# Shaping a minibinder against a Myxococcota response regulator

The target is a response regulator transcription factor from Myxococcota, possibly just one domain of it: MVEVRRARVALVDDHPLFRQGLAVALRREDDLEVVGDVGSAAEALELASQVAIDIAVVDVLMPTTSGISLASELHERQPGCKVLGLSVIDDPGLIADMFRAHACGFASKTQEVSEILDAIRQVLGGLRYLPPRVSRDAVEAELATTPSHPMERLTRREREVFELLIRGNSNDEVATKLFISRRTVETHRQRIMRKLSAHSLAQMQRVAARYGGLEH

The starting design is a 94-residue minibinder: SAMERFRARLIDFLRRNFAQQFELLDILIEDAGLDVSDRDLQEIRDEGDRDYRSGVAAIRRVRTRAEGNRLAARLASEVQRRLGRFFERQKAAQ

Predicted complex (target, then binder):
Amino acid sequence: MVEVRRARVALVDDHPLFRQGLAVALRREDDLEVVGDVGSAAEALELASQVAIDIAVVDVLMPTTSGISLASELHERQPGCKVLGLSVIDDPGLIADMFRAHACGFASKTQEVSEILDAIRQVLGGLRYLPPRVSRDAVEAELATTPSHPMERLTRREREVFELLIRGNSNDEVATKLFISRRTVETHRQRIMRKLSAHSLAQMQRVAARYGGLEH
Amino acid sequence: SAMERFRARLIDFLRRNFAQQFELLDILIEDAGLDVSDRDLQEIRDEGDRDYRSGVAAIRRVRTRAEGNRLAARLASEVQRRLGRFFERQKAAQ
Repeated sequence: MVEVRRARVALVDDHPLFRQGLAVALRREDDLEVVGDVGSAAEALELASQVAIDIAVVDVLMPTTSGISLASELHERQPGCKVLGLSVIDDPGLIADMFRAHACGFASKTQEVSEILDAIRQVLGGLRYLPPRVSRDAVEAELATTPSHPMERLTRREREVFELLIRGNSNDEVATKLFISRRTVETHRQRIMRKLSAHSLAQMQRVAARYGGLEH
Repeated sequence: SAMERFRARLIDFLRRNFAQQFELLDILIEDAGLDVSDRDLQEIRDEGDRDYRSGVAAIRRVRTRAEGNRLAARLASEVQRRLGRFFERQKAAQ
């Protein structure tokens, strides 16, 4: 008789209600074992140094370290660890970046818990999962594009402006902190938006999250 | 119009997000074995329904995609925090 082994699942998400609720749902499944539920990428990497993980379910948009960076790091440290990305944002570019980081699937945090469990099982079975509402063609089009590191195209001054803007500073506050005019701040803002293809504060914040933050 | 389709997508997102947050709350209540009164459950659901309807009305007034995305994200975060606080209060009362 072949022994049945539960798949070892790690949850990585900084939202306690979602993480705790999903962990409970996973523990009720006969074929799954939660080997850790952690709130940060640093904790996830520590967990991976101590136990084997069959699948890590990773919140893509975490405050301190992007889920994209974590997916790549988990792949390097445990090549057998599959990654399922989770996000409220299901932009095809974000999904493509997760796949470039070796994620094996992507699910929406707004899907029913049963659908997330199905996504976990499909990824464990070797299938690439996408949310039903996401166009597969749009994701494939993004994957065909050579990745750009948009943050590298920013000048030093543009990076300074960008970092202050994503932290919620007004144009006046940025101008004051950098000893430049409001008009100069707006010029930098327009260049940043163009170079990052980001047309809102929220989009700029998503770029920062995607590329691992902008700390010194 | 493209803007009307965008607003419809945000409303659908908000509906699905609200439903999932209550699903997760129910899972947590059951798992912790909490004895939550039908009245308390109805009150938190009624509160959430009012917030949902208010959020839909606000989404219908947004003029830009950026404004809409920010609003939807804020509404989703607020529901999550409200339900989390409700769960913690029910735990403390046991």

The site on the target has two parts. A helical stretch presents L17, F18, G21 and V24, with the charged R28 at its end. Nearby loops contribute V88 through D91, K109 through E112, and R133. The binder meets this surface with its first and third helices.

Every effect on binding described here comes from computation rather than experiment, as does every structure. Each design is built from, and compared with, the best one so far, which we call the template.

## 1. R16->D

Problem: Predict the outcome of R16->D on complex formation with the target.

Solution: Complex formation is predicted to be essentially unaffected. In the binder's first helix, R16 hydrogen-bonds to target T110 but lies close to another positive charge, target R133. Aspartate turns that pairing into a salt bridge and still touches T110, though without the hydrogen bond. The gains and losses may cancel, and the template keeps R16.

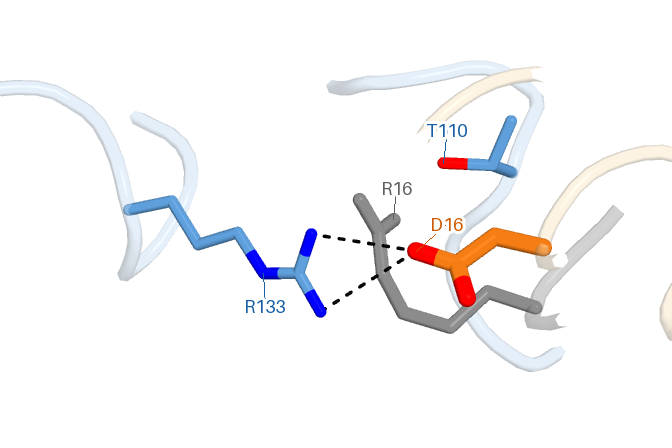
R16->D, with the old side chain in gray, the new one in orange, and target T110 and R133 in blue. Here and below, any dashes link polar atoms that lie close in one sampled model; only those that persist from model to model count as bonds in the text.

## 2. L28->W

Problem: Would L28->W disrupt binding to the target?

Solution: Yes, binding is predicted to be severely disrupted. Binder L28, in the first helix, rests against target L17, Q20 and G21. The tryptophan variant cannot be placed reliably, so its contacts are unknown. A plausible reading is that the large ring does not fit so close to the target helix. L28 stays.

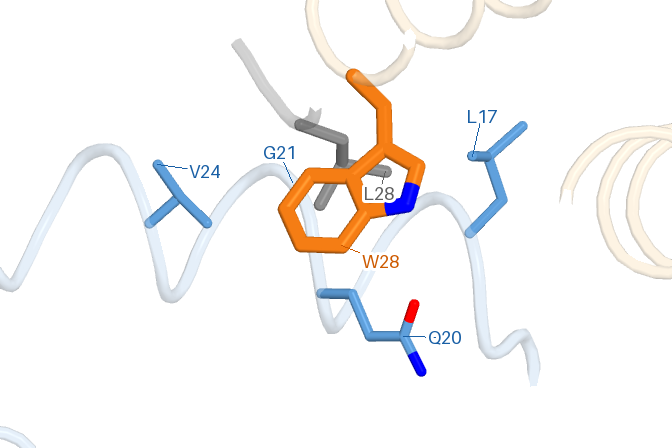
L28->W beside target L17, Q20, G21 and V24.

## 3. Q20->D and I27->W

Problem: Is the variant with Q20->D and I27->W going to bind the target worse?

Solution: Yes, it is expected to bind far worse. In the template's first helix, Q20 touches target F18 and T110 and hydrogen-bonds to the backbone of target K109 and Q111, while binder I27 leans on target V24. No dependable bound structure emerges for the variant. A buried charge, excess bulk or both could be responsible, and neither mutation is kept.

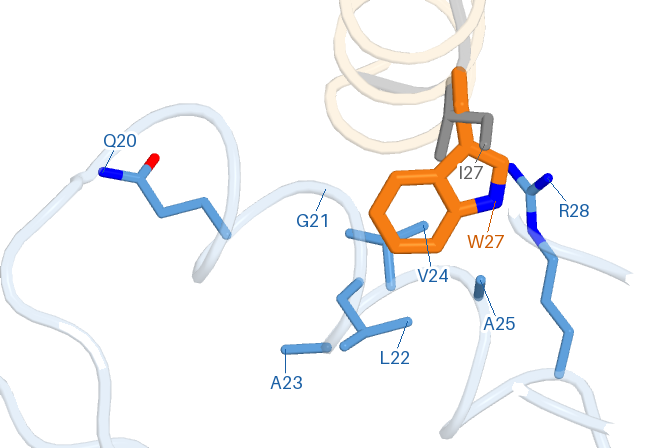
I27->W, overlaid on the template's pose, near target G21, V24, A25 and R28.

## 4. I27->D

Problem: Is binding to the target preserved in the I27->D variant?

Solution: No, predicted binding is sharply reduced. Isoleucine gives target V24 a nonpolar partner, whereas aspartate is charged and prefers water. The variant's placement is uncertain, but the result suggests that this spot needs a hydrophobic side chain. The template retains I27.

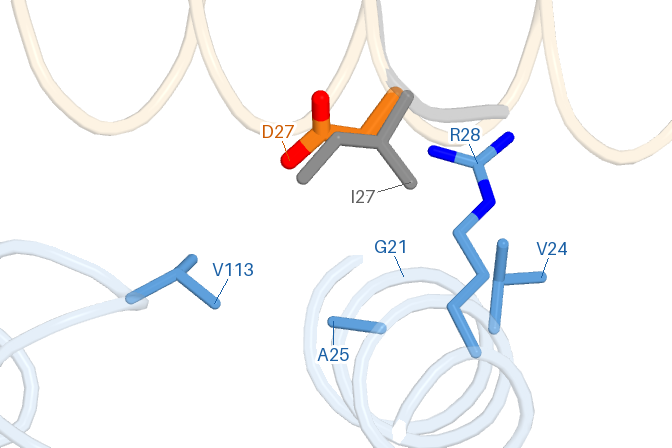
I27->D, overlaid on the template's pose, with target G21, V24, R28 and V113.

## 5. L24->H

Problem: Suppose L24->H is introduced into the binder. What happens to its binding?

Solution: It is predicted to weaken. L24, in the binder's first helix, sits against target F18 and G21. Glycine has no side chain, which leaves room for a leucine to nestle close. The flatter, more polar histidine probably suits that surface less well, although there is no trustworthy pose to check. L24 remains.

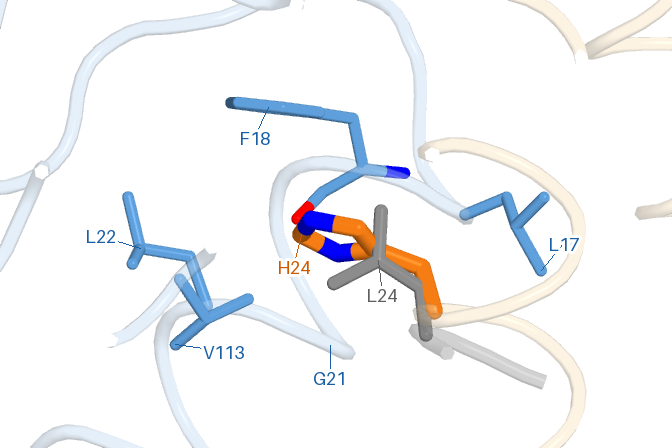
L24->H among target L17, F18, G21, L22 and V113.

## 6. E30->R

Problem: Is E30->R likely to strengthen binding?

Solution: No, the prediction is neutral. E30, in the binder's first helix, forms a salt bridge with target R28. Arginine finds no lasting partner there, and the binder shifts on the target. Since even a charge reversal is tolerated, this bridge probably contributes little. The template is unchanged.

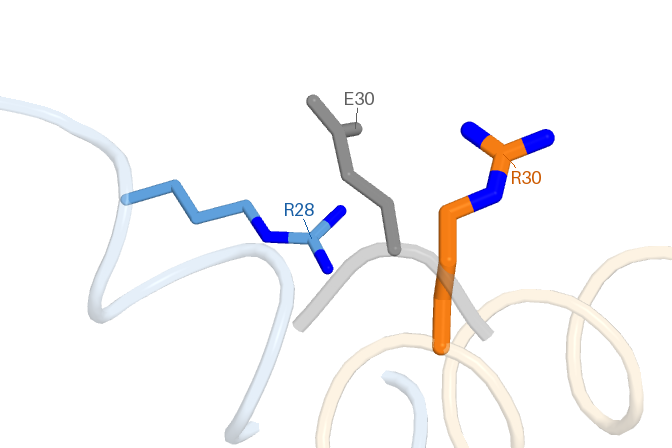
E30->R and target R28.

## 7. Q20->V

Problem: Predict the outcome of Q20->V on complex formation.

Solution: Complex formation is predicted to be favoured. Valine keeps the contact with target T110 but gives up glutamine's contact with target F18 and its backbone hydrogen bonds. Elsewhere, binder L25 now reaches target L17, and binder S77 hydrogen-bonds to target H15. A compact, nonpolar side chain may let the binder settle better, outweighing the lost bonds. This design becomes the template.

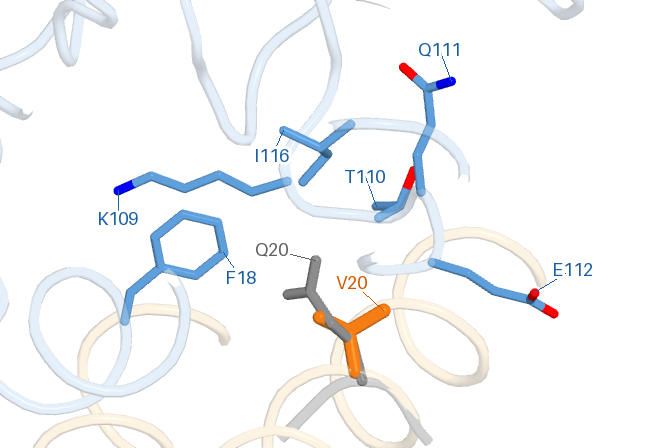
Binder Q20->V with target F18, K109, T110, Q111 and E112.

## 8. A72->L

Problem: Would A72->L disrupt binding to the target?

Solution: No, it greatly enhances predicted binding. A72, in the binder's third helix, makes no consistent contact with the target. Leucine is long enough to reach target V88, and binder V20 also picks up target F18. The likely explanation is that leucine fills a gap and shields nonpolar surface from water. L72 joins V20 in the template.

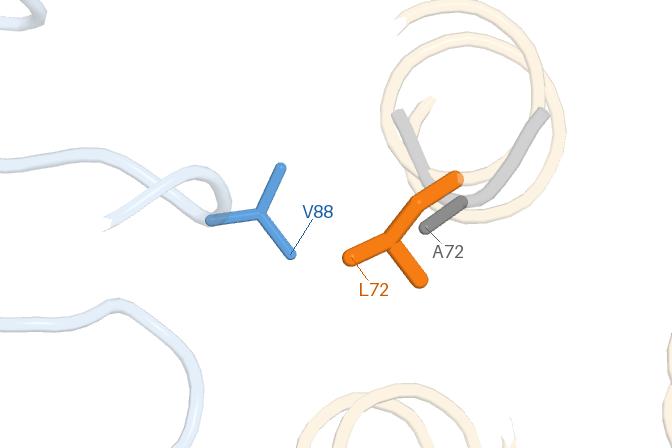
A72->L next to target V88.

## 9. N17->R

Problem: Is the N17->R variant going to bind the target worse?

Solution: Yes, far worse, according to the prediction. N17, in the binder's first helix, touches target V88 and hydrogen-bonds to the backbone of target K109. Arginine keeps these interactions but brings its positive charge close to that lysine. Other contacts disappear: binder V20 with target F18, binder S77 with target H15, and the hydrogen bond from binder E23 to target V113. Repulsion and bulk may be unsettling the wider interface, so N17 stays.

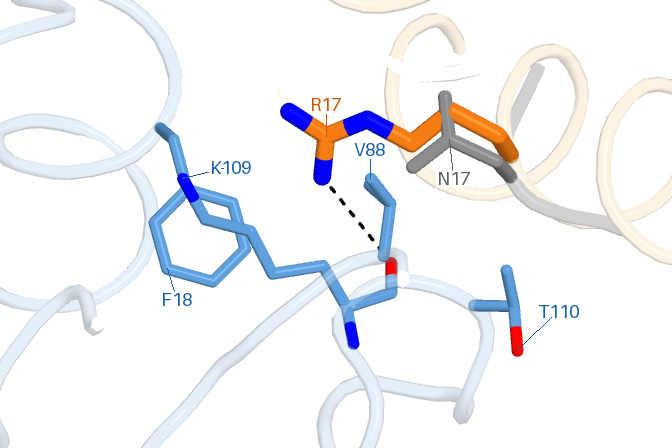
N17->R with target F18, V88, K109 and T110.

## 10. E23->M

Problem: Is binding preserved in the E23->M variant?

Solution: No, modelled binding is reduced. E23, in the binder's first helix, lies against target V113 and accepts a hydrogen bond from its backbone. Methionine loses that bond and touches target E112 instead, and the bridge between binder E30 and target R28 also goes. The position seems to favour a good hydrogen-bond acceptor. The template keeps E23.

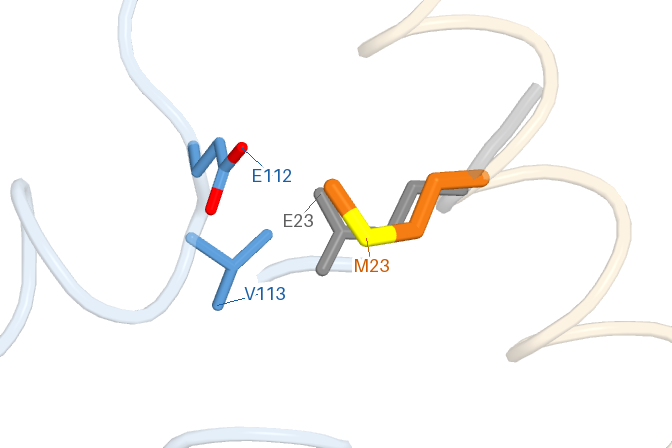
E23->M beside target E112 and V113.

## 11. L28->E

Problem: Suppose the binder carries L28->E. What happens to its binding?

Solution: It is expected to weaken drastically. The template's leucine covers target L17, Q20 and G21, and the glutamate variant has no well-defined position on the target. Burying a charge on this largely nonpolar patch is probably costly. Together with the tryptophan result, this suggests that both size and hydrophobicity matter. L28 stays.

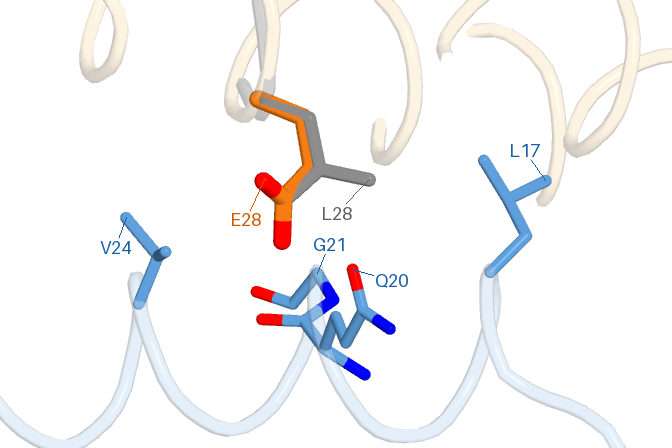
L28->E, overlaid on the template's pose, near target L17, Q20, G21 and V24.

## 12. Q21->L

Problem: Is Q21->L likely to strengthen binding?

Solution: No, it is computed to be about neutral. Q21, in the binder's first helix, only grazes target L17. Leucine makes fuller contact, but binder Q80 loses its hold on that same residue. One contact may simply replace another, and the mutation is not carried forward.

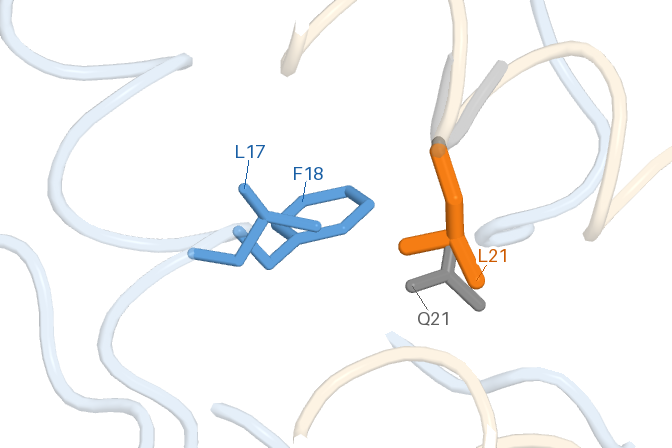
Q21->L with target L17 and F18.

## 13. N69->L and A73->Y

Problem: Predict the combined outcome of N69->L and A73->Y on complex formation.

Solution: Complex formation is predicted to be disfavoured. Both positions lie in the binder's third helix. Leucine touches target I89, as asparagine does. A73 just brushes target V88 and I89, whereas tyrosine reaches target H15 and L61 and hydrogen-bonds to the L61 backbone.

A salt bridge forms between binder D31 and target R28, while the one between binder R9 and target D90 breaks. These contacts do not clearly explain the decline, and neither mutation can be singled out. Both are dropped.

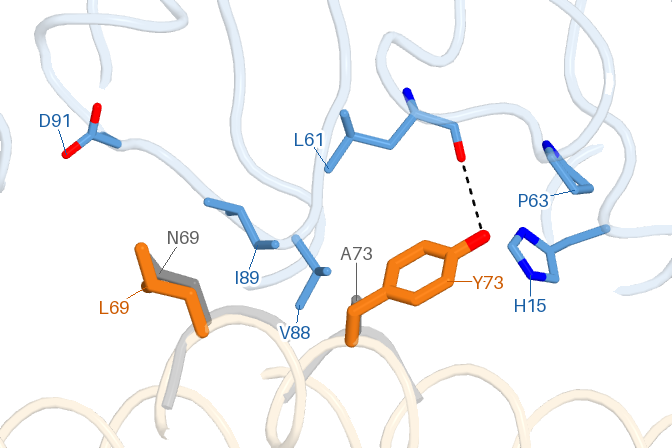
N69->L and A73->Y with target H15, L61, V88, I89 and D91.

## 14. E88->N

Problem: Would E88->N disrupt binding to the target?

Solution: No, predicted binding looks undisturbed. Neither glutamate nor asparagine at this position in the binder's third helix stays in touch with the target, which probably explains the indifference. The template keeps E88.

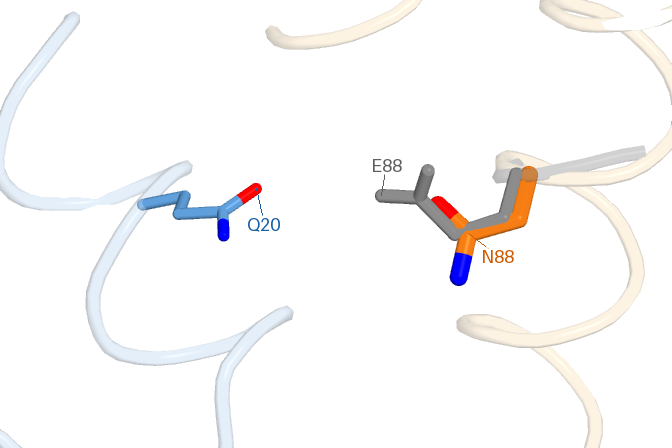
Binder E88->N and target Q20.

## 15. N69->K

Problem: Is the N69->K variant going to bind the target worse?

Solution: No, it is expected to bind about equally well. Lysine preserves the contact with target I89 and adds a salt bridge to target D91, while binder I27 gains target V113. Pairing charges costs them some of their surrounding water, which may offset the attraction. N69 remains.

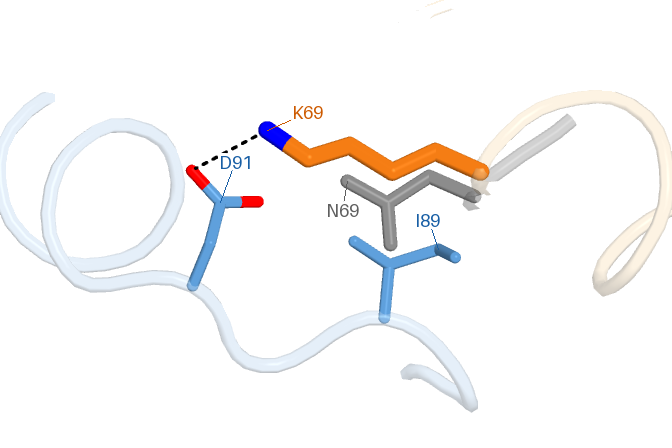
N69->K beside target I89 and D91.

## 16. F13->H and G84->M

Problem: Is binding preserved in the variant with F13->H and G84->M?

Solution: It is predicted to be preserved and improved. In the binder's first helix, histidine keeps phenylalanine's contacts with target D90 and T110 and adds a hydrogen bond to D90. In the third helix, G84 hardly reaches target L17, whereas methionine lies across target P16 and L17.

Binder Q21 and L24 gain contact with target L17 as binder L28 loses it, and binder I27 reaches target V113. A more polar neighbour for D90, extra hydrophobic coverage or both could account for the gain. The two mutations enter the template together.

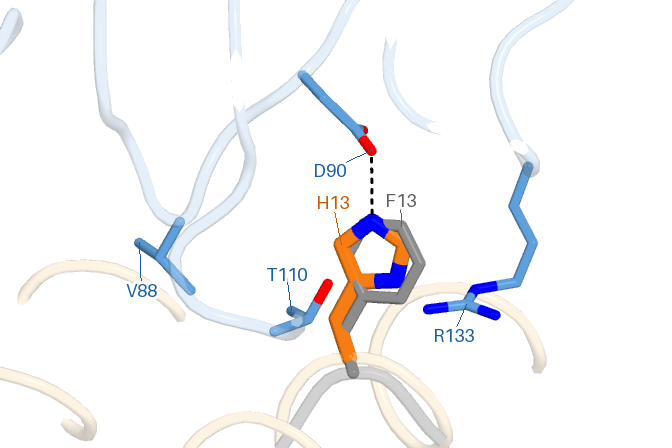
F13->H with target V88, D90, T110 and R133.

## 17. H13->A

Problem: Suppose H13->A is introduced. What happens to binding?

Solution: Little change is predicted. Alanine loses histidine's hydrogen bond and contact with target D90 and only skims target T110, so those interactions appear dispensable. This hints that M84 matters in the previous design, although removing phenylalanine could also help. The template keeps H13.

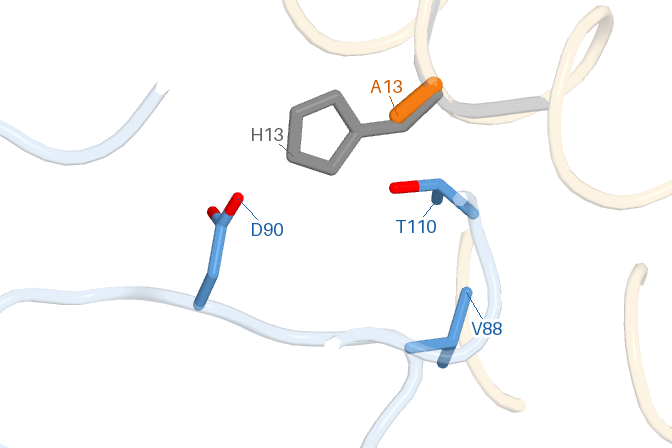
H13->A near target V88, D90 and T110.

## The best design

Design 16 is the best overall, and it is predicted to bind far better than the starting design, with a confidently modelled interface. It carries F13->H, Q20->V, A72->L and G84->M.

Its sequence is: SAMERFRARLIDHLRRNFAVQFELLDILIEDAGLDVSDRDLQEIRDEGDRDYRSGVAAIRRVRTRAEGNRLLARLASEVQRRLMRFFERQKAAQ

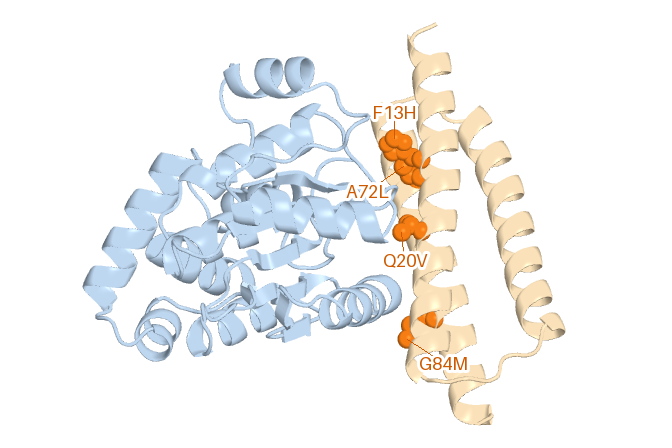
The final complex, with the target in pale blue, the binder in pale orange, and side chains that differ from the start as orange spheres.

## What this target wants from a binder

The predictions favour medium-sized hydrophobic side chains at binder positions 24, 27 and 28, covering the target helix from L17 to V24. They also favour a compact valine at binder position 20 and, especially, a leucine at 72 that reaches target V88. Methionine at 84 may usefully extend the coverage to target P16, though it is never tested alone.

The polar residues that seem most worth keeping are binder N17 and E23, which hydrogen-bond to the target backbone at K109 and V113. Salt bridges gained or lost at binder positions 16, 30 and 69 make little predicted difference, as do the swaps at 21 and 88 and the choice of histidine or alanine at 13.

On the binder, the predictions argue against acidic residues at 27 or 28, tryptophan at 28, histidine at 24, methionine at 23, the pairing of L69 with Y73, and arginine at 17 beside target K109. Overall, they favour snug nonpolar packing that leaves the backbone hydrogen bonds from binder N17 and E23 intact.